Binder design against the Pseudonocardia transcriptional regulator BetI

The binder covers a helical surface of BetI where aromatic and aliphatic side chains lie among several arginines. It is a 64-residue minibinder that meets this surface with its first two helices and the loop between them.

Target sequence: MGSSSRRTAILDAALACFLADGLAGASIDDVRARSGASVGSIYHHFGGRDGLAGAVYVRALEDYQRAFVRTLAGHDGAASGVRAAVGTHLRWCLTDRPDAARFLLFCGDAARSAASGDLATANRAFFGTVLRWWRRQVDAAAVRDLPVDVLYALWLGPAQEYCRLELSGRSSTPGASTELADAAWRALRRD

Starting binder: DDEDERDEDDKELVKFIINAIKNGISSDQLFFFVGFADYEEFLRFLLKETKNEEVREMIEEFLK

A model of the two together, with the target as the first chain:
């Protein structure tokens, strides 16, 4: 089992432990038991429970950000990219990685603090890429030139709230992905 | 080049963060990744990382 595979096994086990027992309730021994890794190995890689929680957070965040960036890279046009990004957000949160999404949404405050430097690096790169893509759409006169906070609120705000509700136990609504993608495009397109 | 694009990206990101703070938007209110543990901590991170004087001035004036 290579170092990368061992790290992945530890992080998978940690995610499960944190979701089951919360950040305060989960222990390194629980992660050892689920992952099969030694306590020494876990401390060596992550420095302790807080470092482990931070690493789980950063891995989840970077996985989402890669999916989002990959989606935009496949779409030169504004309409298709705006819609596809909403679709990717919903699919990632509700189908591909719901446990990671739950962790980011509901377990995140203390984990974010432990992840501070790595999180800042990931977010700097992610926002840069997304804002550059968006600037190209503004320059093409395809979308409204909006402040970034309004942009994110209109583009992904409804999708985020929908995910929060479904991950909290609400039943899925057929057709929601199409409705939310269409709504985002109507809000952002230039008339 | 890459460094000029990074500087431009950083400027836009700093403006975004400053607007969020001014509007009372906590890091917890942005979606899922709310990837800033603390907005001021992130601005101080950028201050350490960037050599661009305009970006540095924007951050320093705000944190003053």
């Amino acid at each position: 089992m290579g170092s990368s595979s061992r790290r992945t096994a530890i992080l998978d086990a940690a995610l499960a432990c944190f979701l089951a027992d919360g950040l305060a309730g989960a222990s390194i021994d629980d992660v050892r038991a689920r992952s099969g890794a030694s306590v020494g190995s876990i401390y060596h890689h992550f420095g302790g429970r807080d470092g482990l929680a931070g690493a789980v957070y950063v891995r989840a965040l970077e996985d989402y950000q890669r999916a989002f960036v990959r989606t935009l890279a496949g779409h030169d046009g504004a309409a298709s990219g705006v819609r596809a990004a909403v679709g990717t957000h919903l699919r990632w949160c509700l189908t591909d990685r719901p446990d990671a999404a739950r962790f980011l949404l509901f377990c995140g405050d203390a984990a974010r603090s432990a992840a501070s430097g790595d999180l800042a690096t990931a977010n700097r790169a992610f926002f840069g890429t997304v804002l550059r893509w968006w600037r190209r759409q503004v320059d093409a006169a395809a979308v409204r030139d909006l402040p970034v906070d309004v942009l994110y609120a209109l583009w992904l705000g409804p999708a985020q709230e929908y995910c929060r509700l479904e991950l909290s136990g609400r039943s899925s609504t057929p057709g929601a992905s199409t409705e939310l993608a269409d709504a985002a495009w109507r809000a952002l397109r230039r008339d | 080049d890459d460094e000029d694009e990074r500087d431009e990206d950083d400027k836009e990101l700093v403006k975004f963060i400053i607007n969020a703070i001014k509007n009372g938007i906590s890091s917890d209110q942005l979606f899922f990744f709310v990837g800033f543990a603390d907005y001021e901590e992130f601005l101080r991170f950028l201050l350490k990382e960037t050599k661009n004087e305009e970006v540095r001035e924007m951050i320093e004036e705000f944190l003053k």

All complexes here are modelled, and the binding outcomes drawn from them are predictions, not measurements. Each variant mutates the best binder so far, called the parent sequence, and is compared with it.

1. E41M+F42V changes helix 2, where E41 hydrogen-bonds to target S116 and F42 rests against target A120 and R124. What the pair does, basically, is reduce predicted binding. M41 meets S116 without the hydrogen bond, and V42 only grazes A120. Either loss could be responsible.

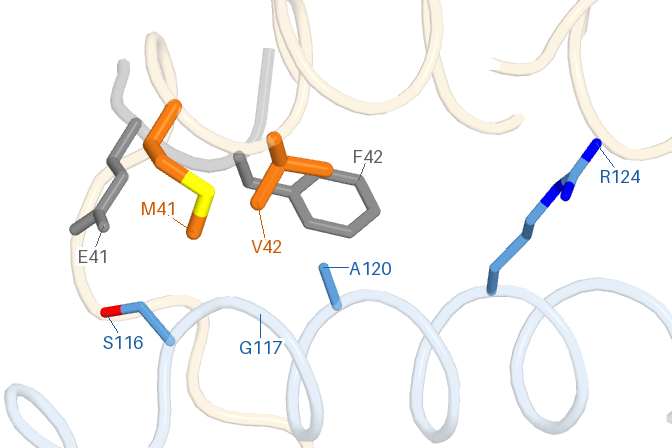
E41M+F42V near target S116, A120 and R124, with old side chains gray, new ones orange and target residues blue. Each close-up shows one of several predicted models, with close polar atoms joined by dashes; some don't hold up in repeat predictions, and the text doesn't count them.

2. E5N+F16Y+F32S alters helix 1 and the loop. E5 forms a salt bridge with target R132, F16 touches target F127, V148 and D149, and F32 sits among target H89, L104, L105 and Q160. In silico, affinity declines relative to the parent sequence. N5 loses the bridge, Y16 loses D149, and S32 merely brushes Q160. Serine is plausibly too small and polar for this site, though its effect is not isolated.

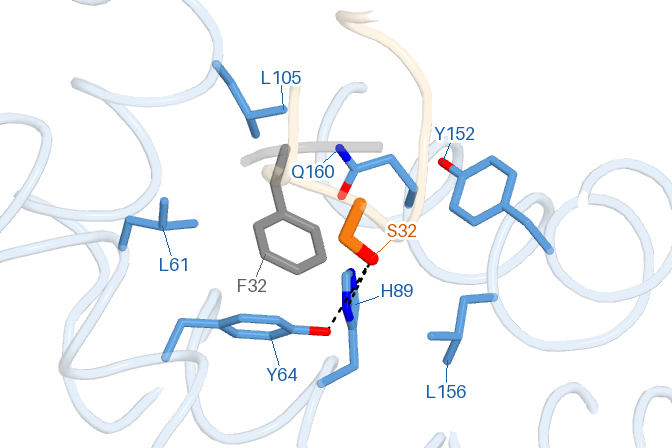
F32S among target H89, L105 and Q160.

3. F16K+D28K+F33I+E49D replaces the F16 ring beside target F127, the loop's D28 salt bridge to target R112, and the F33 ring against target Y64 and F126. E49, in helix 2, only skims target R124. Interaction is predicted to be strongly disfavoured. The binder cannot be placed reliably, so no new contacts are available to explain why.

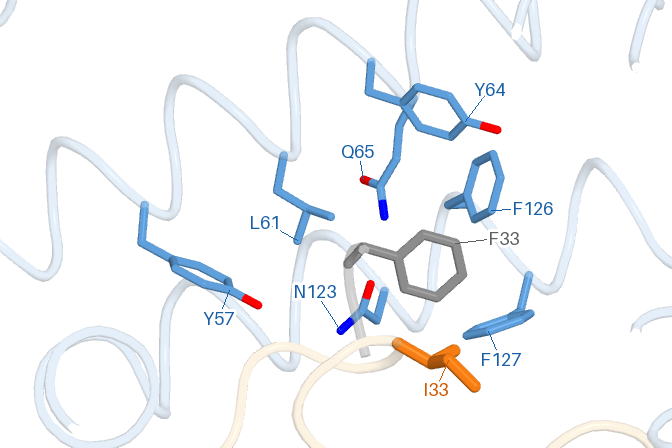
F33I near target Y64 and F126, with the variant laid onto the earlier design's pose.

4. R6Y+G35L changes a helix 1 arginine lying against the like-charged target R124 and a loop glycine whose backbone hydrogen-bonds to target N123. The net effect is weaker predicted binding. Y6 still meets R124, and L35 keeps the bond while reaching target Y57 and L61. Binder E5 loses its packing against target R132, but the contacts do not clearly explain the decline.

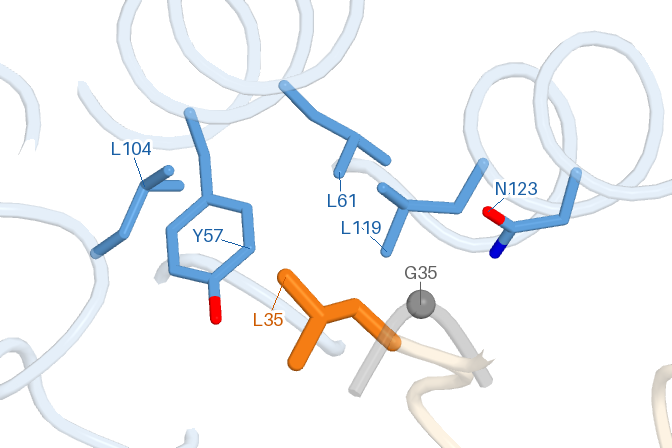
G35L beside target Y57, L61 and N123.

5. L13M+F31R+F42Q spans both helices and the loop. L13 touches target R124 and F127, F31 target Y152, and F42 target A120 and R124. Computed affinity improves, and this becomes the parent sequence. M13 adds target N123. R31 hydrogen-bonds to the backbone of target L104 and L105, despite nearing target R112, and Q42 bonds to the backbone of A120. These bonds may outweigh the lost rings.

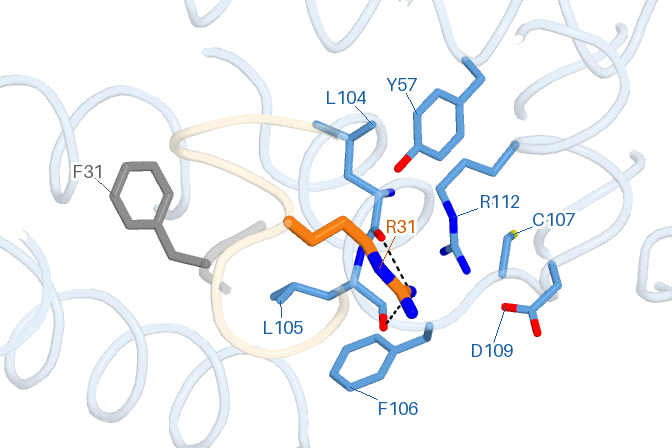
F31R beside target L104, L105 and R112.

6. R6Q+S26P+F32I+V34F again changes the arginine beside target R124. In the loop, S26 has no stable contact, F32 fills a pocket including target Y64, H89, W92 and L104, and V34 touches target F127 and bonds through its backbone to target N123. Interaction is predicted to be favoured, and the mutations are kept. Q6 stays against R124, presumably with less repulsion, and P26 remains free of the target. I32 retains much of the pocket and gains a backbone bond to target Q160, as does binder R31. F34 keeps F127 but loses its bond, and binder D28 loses its salt bridge. No single mutation can be credited.

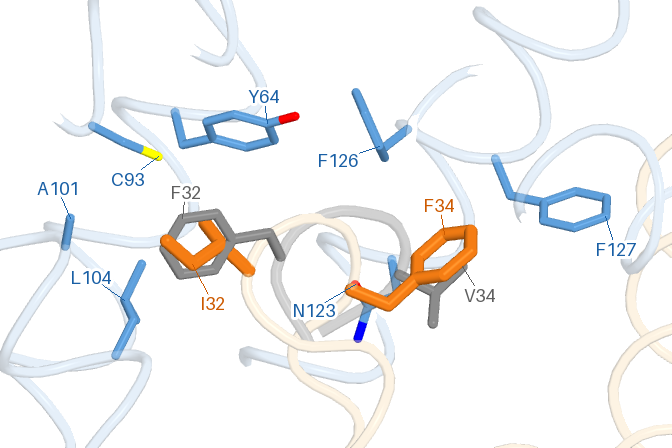
F32I+V34F among target Y64, L104, N123 and F127.

7. D10N+N23D+F34I changes two helix 1 residues, D10, which pairs with target R124, and N23, which has no lasting contact, along with the loop ring against target F127. Basically, the set cuts predicted binding sharply. No dependable placement emerges. Losing the salt bridge or the ring is a plausible cause.

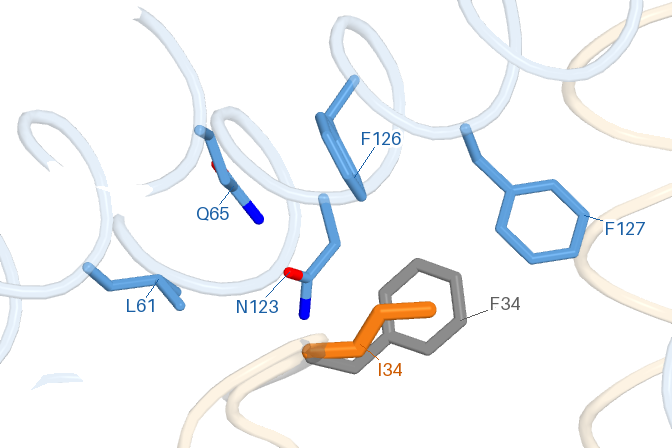
F34I near target N123, F126 and F127.

8. D9E+F33V lengthens a helix 1 acid that pairs with target R132 and R135, and shrinks a loop residue surrounded by target Y64, F68, F126, V130, Y152 and L156. In silico, affinity improves, giving a new parent sequence. E9 keeps the R132 bridge, loses R135 and reaches target L131. V33 gives up F68 and V130 but gains a backbone hydrogen bond to target Q65. The smaller side chain may let the loop settle better, or the longer acid may supply the gain.

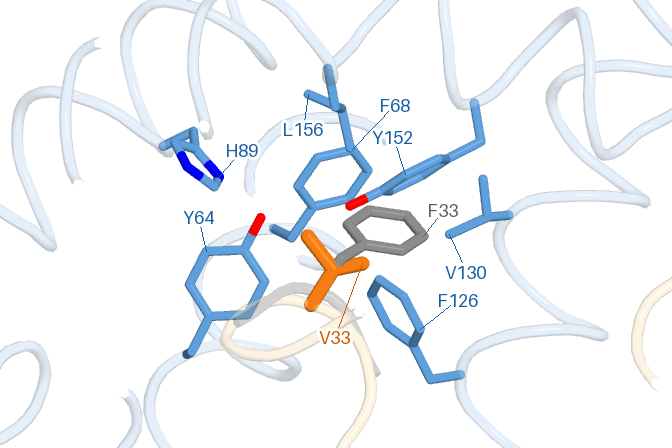
F33V among target Y64, F126, Y152 and L156.

9. E49D shortens the helix 2 acid that skims target R124. Interaction is predicted to be essentially unaffected, so the parent sequence stays. D49 forms a salt bridge with R124, while the loop gains bonds through R31 and loses contact with target W92 and A111. These changes may cancel, or a peripheral bridge may be worth little.

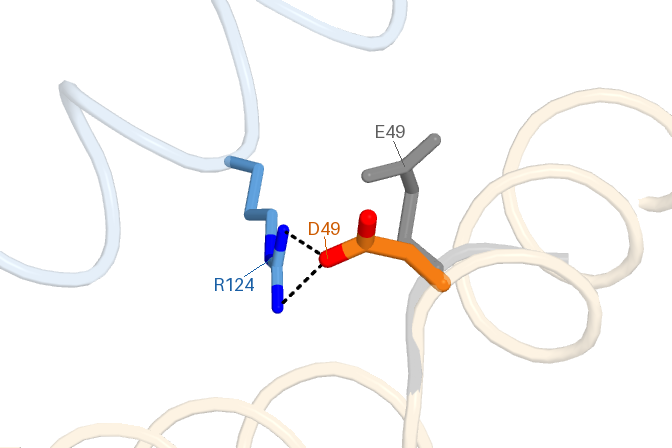
E49D beside target R124.

10. L30Y replaces a loop leucine lying against target Y152. What it does is boost predicted binding, and it is carried forward. Y30 keeps the same partner, suggesting that a ring suits this aromatic neighbour. Changes elsewhere may contribute: binder E5 gains a salt bridge to target R132, and binder F36 a backbone bond to target R112.

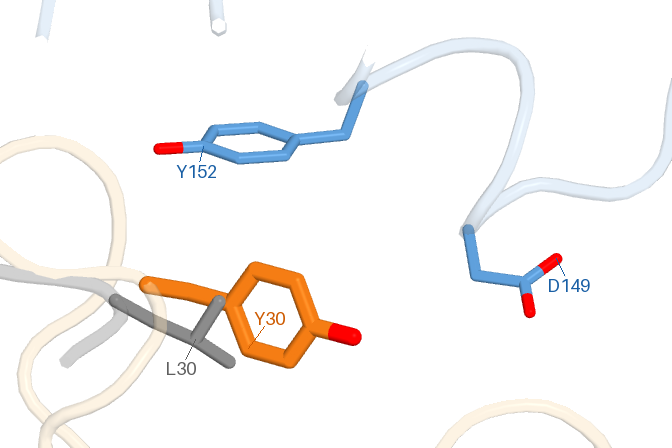
L30Y beside target D149 and Y152.

11. F36L changes the loop residue that makes this backbone bond and leans on target N123. Computed affinity declines relative to the parent sequence. L36 keeps both interactions, so the contacts leave the result unexplained. The broader ring may simply cover the surface better.

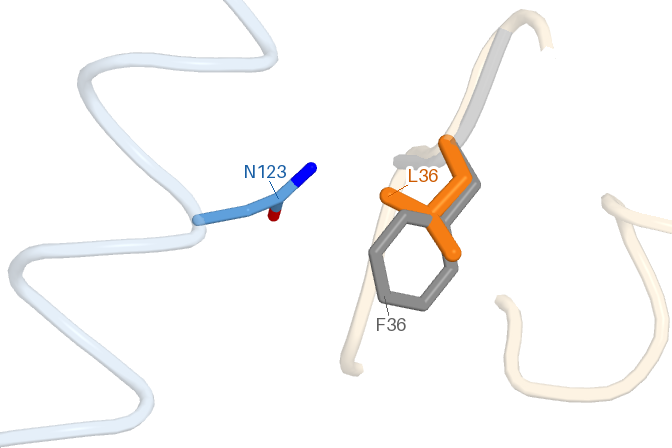
F36L beside target N123.

12. R31E+F36W+Q42I+F45Y alters the loop and helix 2. R31 hydrogen-bonds to target L105 and Q160, F36 meets target R112 and N123, Q42 bonds to target A120 and N123, and F45 covers target A120, T121 and R124. Interaction is expected to be strongly disfavoured. E31 trades L105 for a bond to target Y57 and a salt bridge to R112, while W36 keeps its partners. I42 loses the hydrogen bonds and Y45 loses T121. The new charge pair apparently cannot offset the other changes.

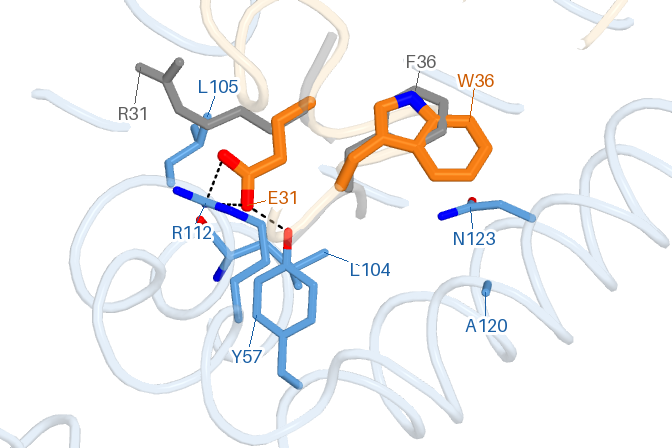
R31E+F36W near target Y57, L105, R112 and N123.

13. F16P+Y30F+I32V changes F16, against target F127, V148 and D149; Y30, against target Y152; and I32, against target Y64, A101 and L104. The result is a large drop in predicted binding. The binder shifts, P16 retains only V148, and F30 and V32 make no stable contact. Proline probably distorts helix 1, where E9, E12 and N19 also lose contacts, but the loop mutations may share the blame.

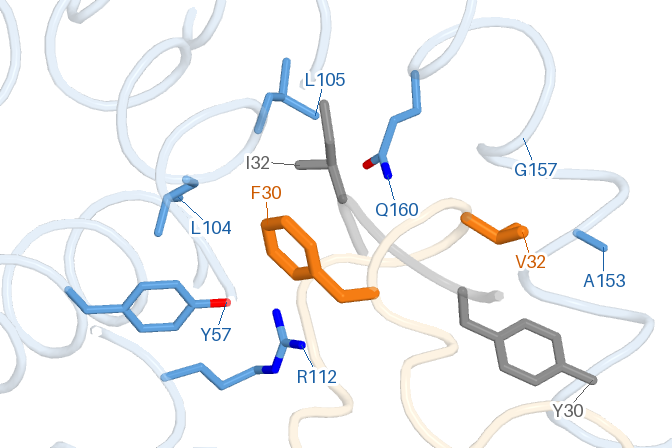
Y30F+I32V near target L104, L105 and Q160, with the old binder laid onto the new pose.

14. E5L+F16L+R31K replaces the acid paired with target R132, the ring on target F127, and the arginine bonded to target L105. In silico, affinity falls below that of the parent sequence. L5 touches R132 without a salt bridge, and L16 loses F127. K31 preserves arginine's contacts but sits near the like-charged target R112. Any of these could account for the fall.

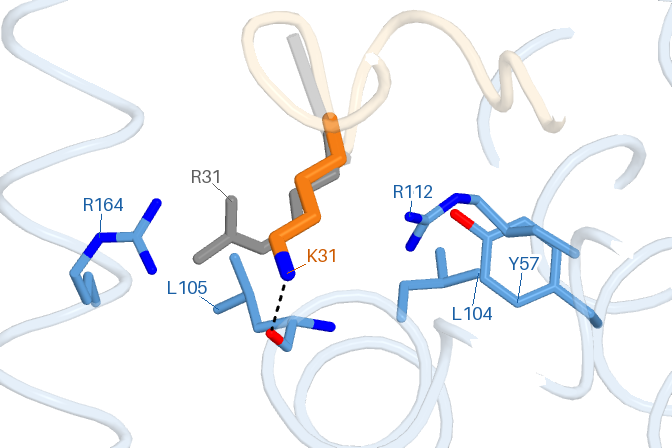
R31K beside target L104, L105 and R112.

15. D1V changes the binder's first residue, which has no persistent target contact. Predicted interaction is about the same, and the mutation is not kept. V1 reaches target R132 while binder E9 loses its packing there, possibly an even exchange.

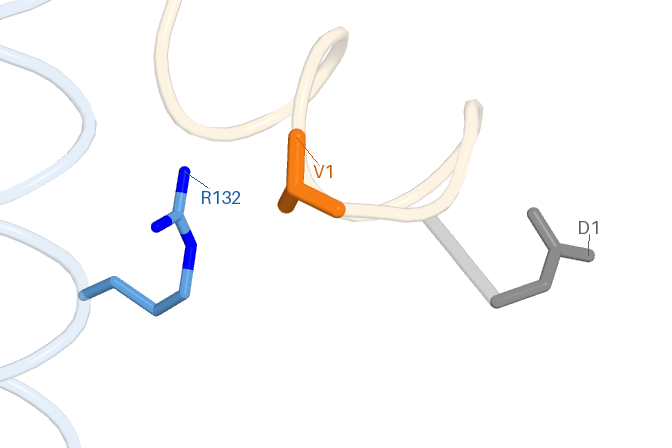
D1V near target R132, with the old binder laid onto the new pose.

16. M13L+R31S+V33T+E49K changes M13, against target N123, R124 and F127; R31, bonded to target L105 and Q160; V33, among target Y64, F126, Y152 and L156; and E49, at the edge of R124. Together they basically leave predicted binding as it was, and the parent sequence stays. L13 loses N123, S31 loses L105, T33 loses L156, and K49 remains marginal. The loop's backbone bonds to target Q160 and Q65 survive, which may explain the tolerance.

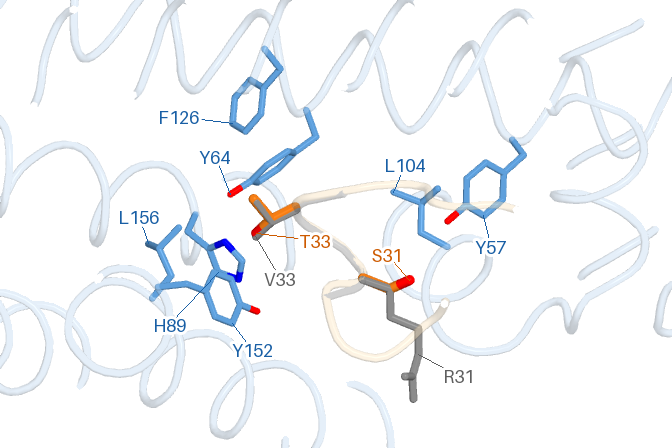
R31S+V33T among target Y64, L104, F126 and Y152.

The best design is variant 10, predicted to bind far better than the start. It carries R6Q+D9E+L13M+S26P+L30Y+F31R+F32I+F33V+V34F+F42Q.

Final binder: DDEDEQDEEDKEMVKFIINAIKNGIPSDQYRIVFGFADYEEQLRFLLKETKNEEVREMIEEFLK

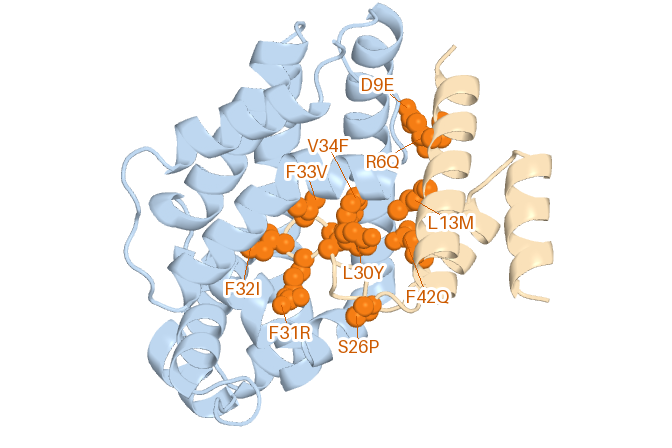
The whole final complex, with the target pale blue, the binder pale orange and side chains that differ from the start as orange spheres.

The predictions favour a binder loop that combines hydrophobic packing with backbone hydrogen bonds to target Q65, R112, N123 and Q160. The clearest preferences, each from a single mutation, are tyrosine over leucine at binder position 30 and phenylalanine over leucine at 36. Grouped mutations support isoleucine at 32, a small branched residue at 33 and phenylalanine at 34. Arginine suits 31, although serine is tolerated in one combination.

On the binder's helices, the predictions favour acids at 5, 9 and 10 facing target R132 and R124, neutral glutamine at 6, and methionine or leucine at 13 with phenylalanine at 16 over target F127. They also favour hydrogen-bonding side chains at 41 and 42, facing target S116 and A120. All of this rests on grouped mutations. Binder positions 1 and 49 appear to matter little.

The changes to avoid, judging from variants predicted to bind less well, are proline within helix 1, removal of its arginine-facing acids, loss of the ring at 16, 34 or 36, and side chains smaller than isoleucine at 32.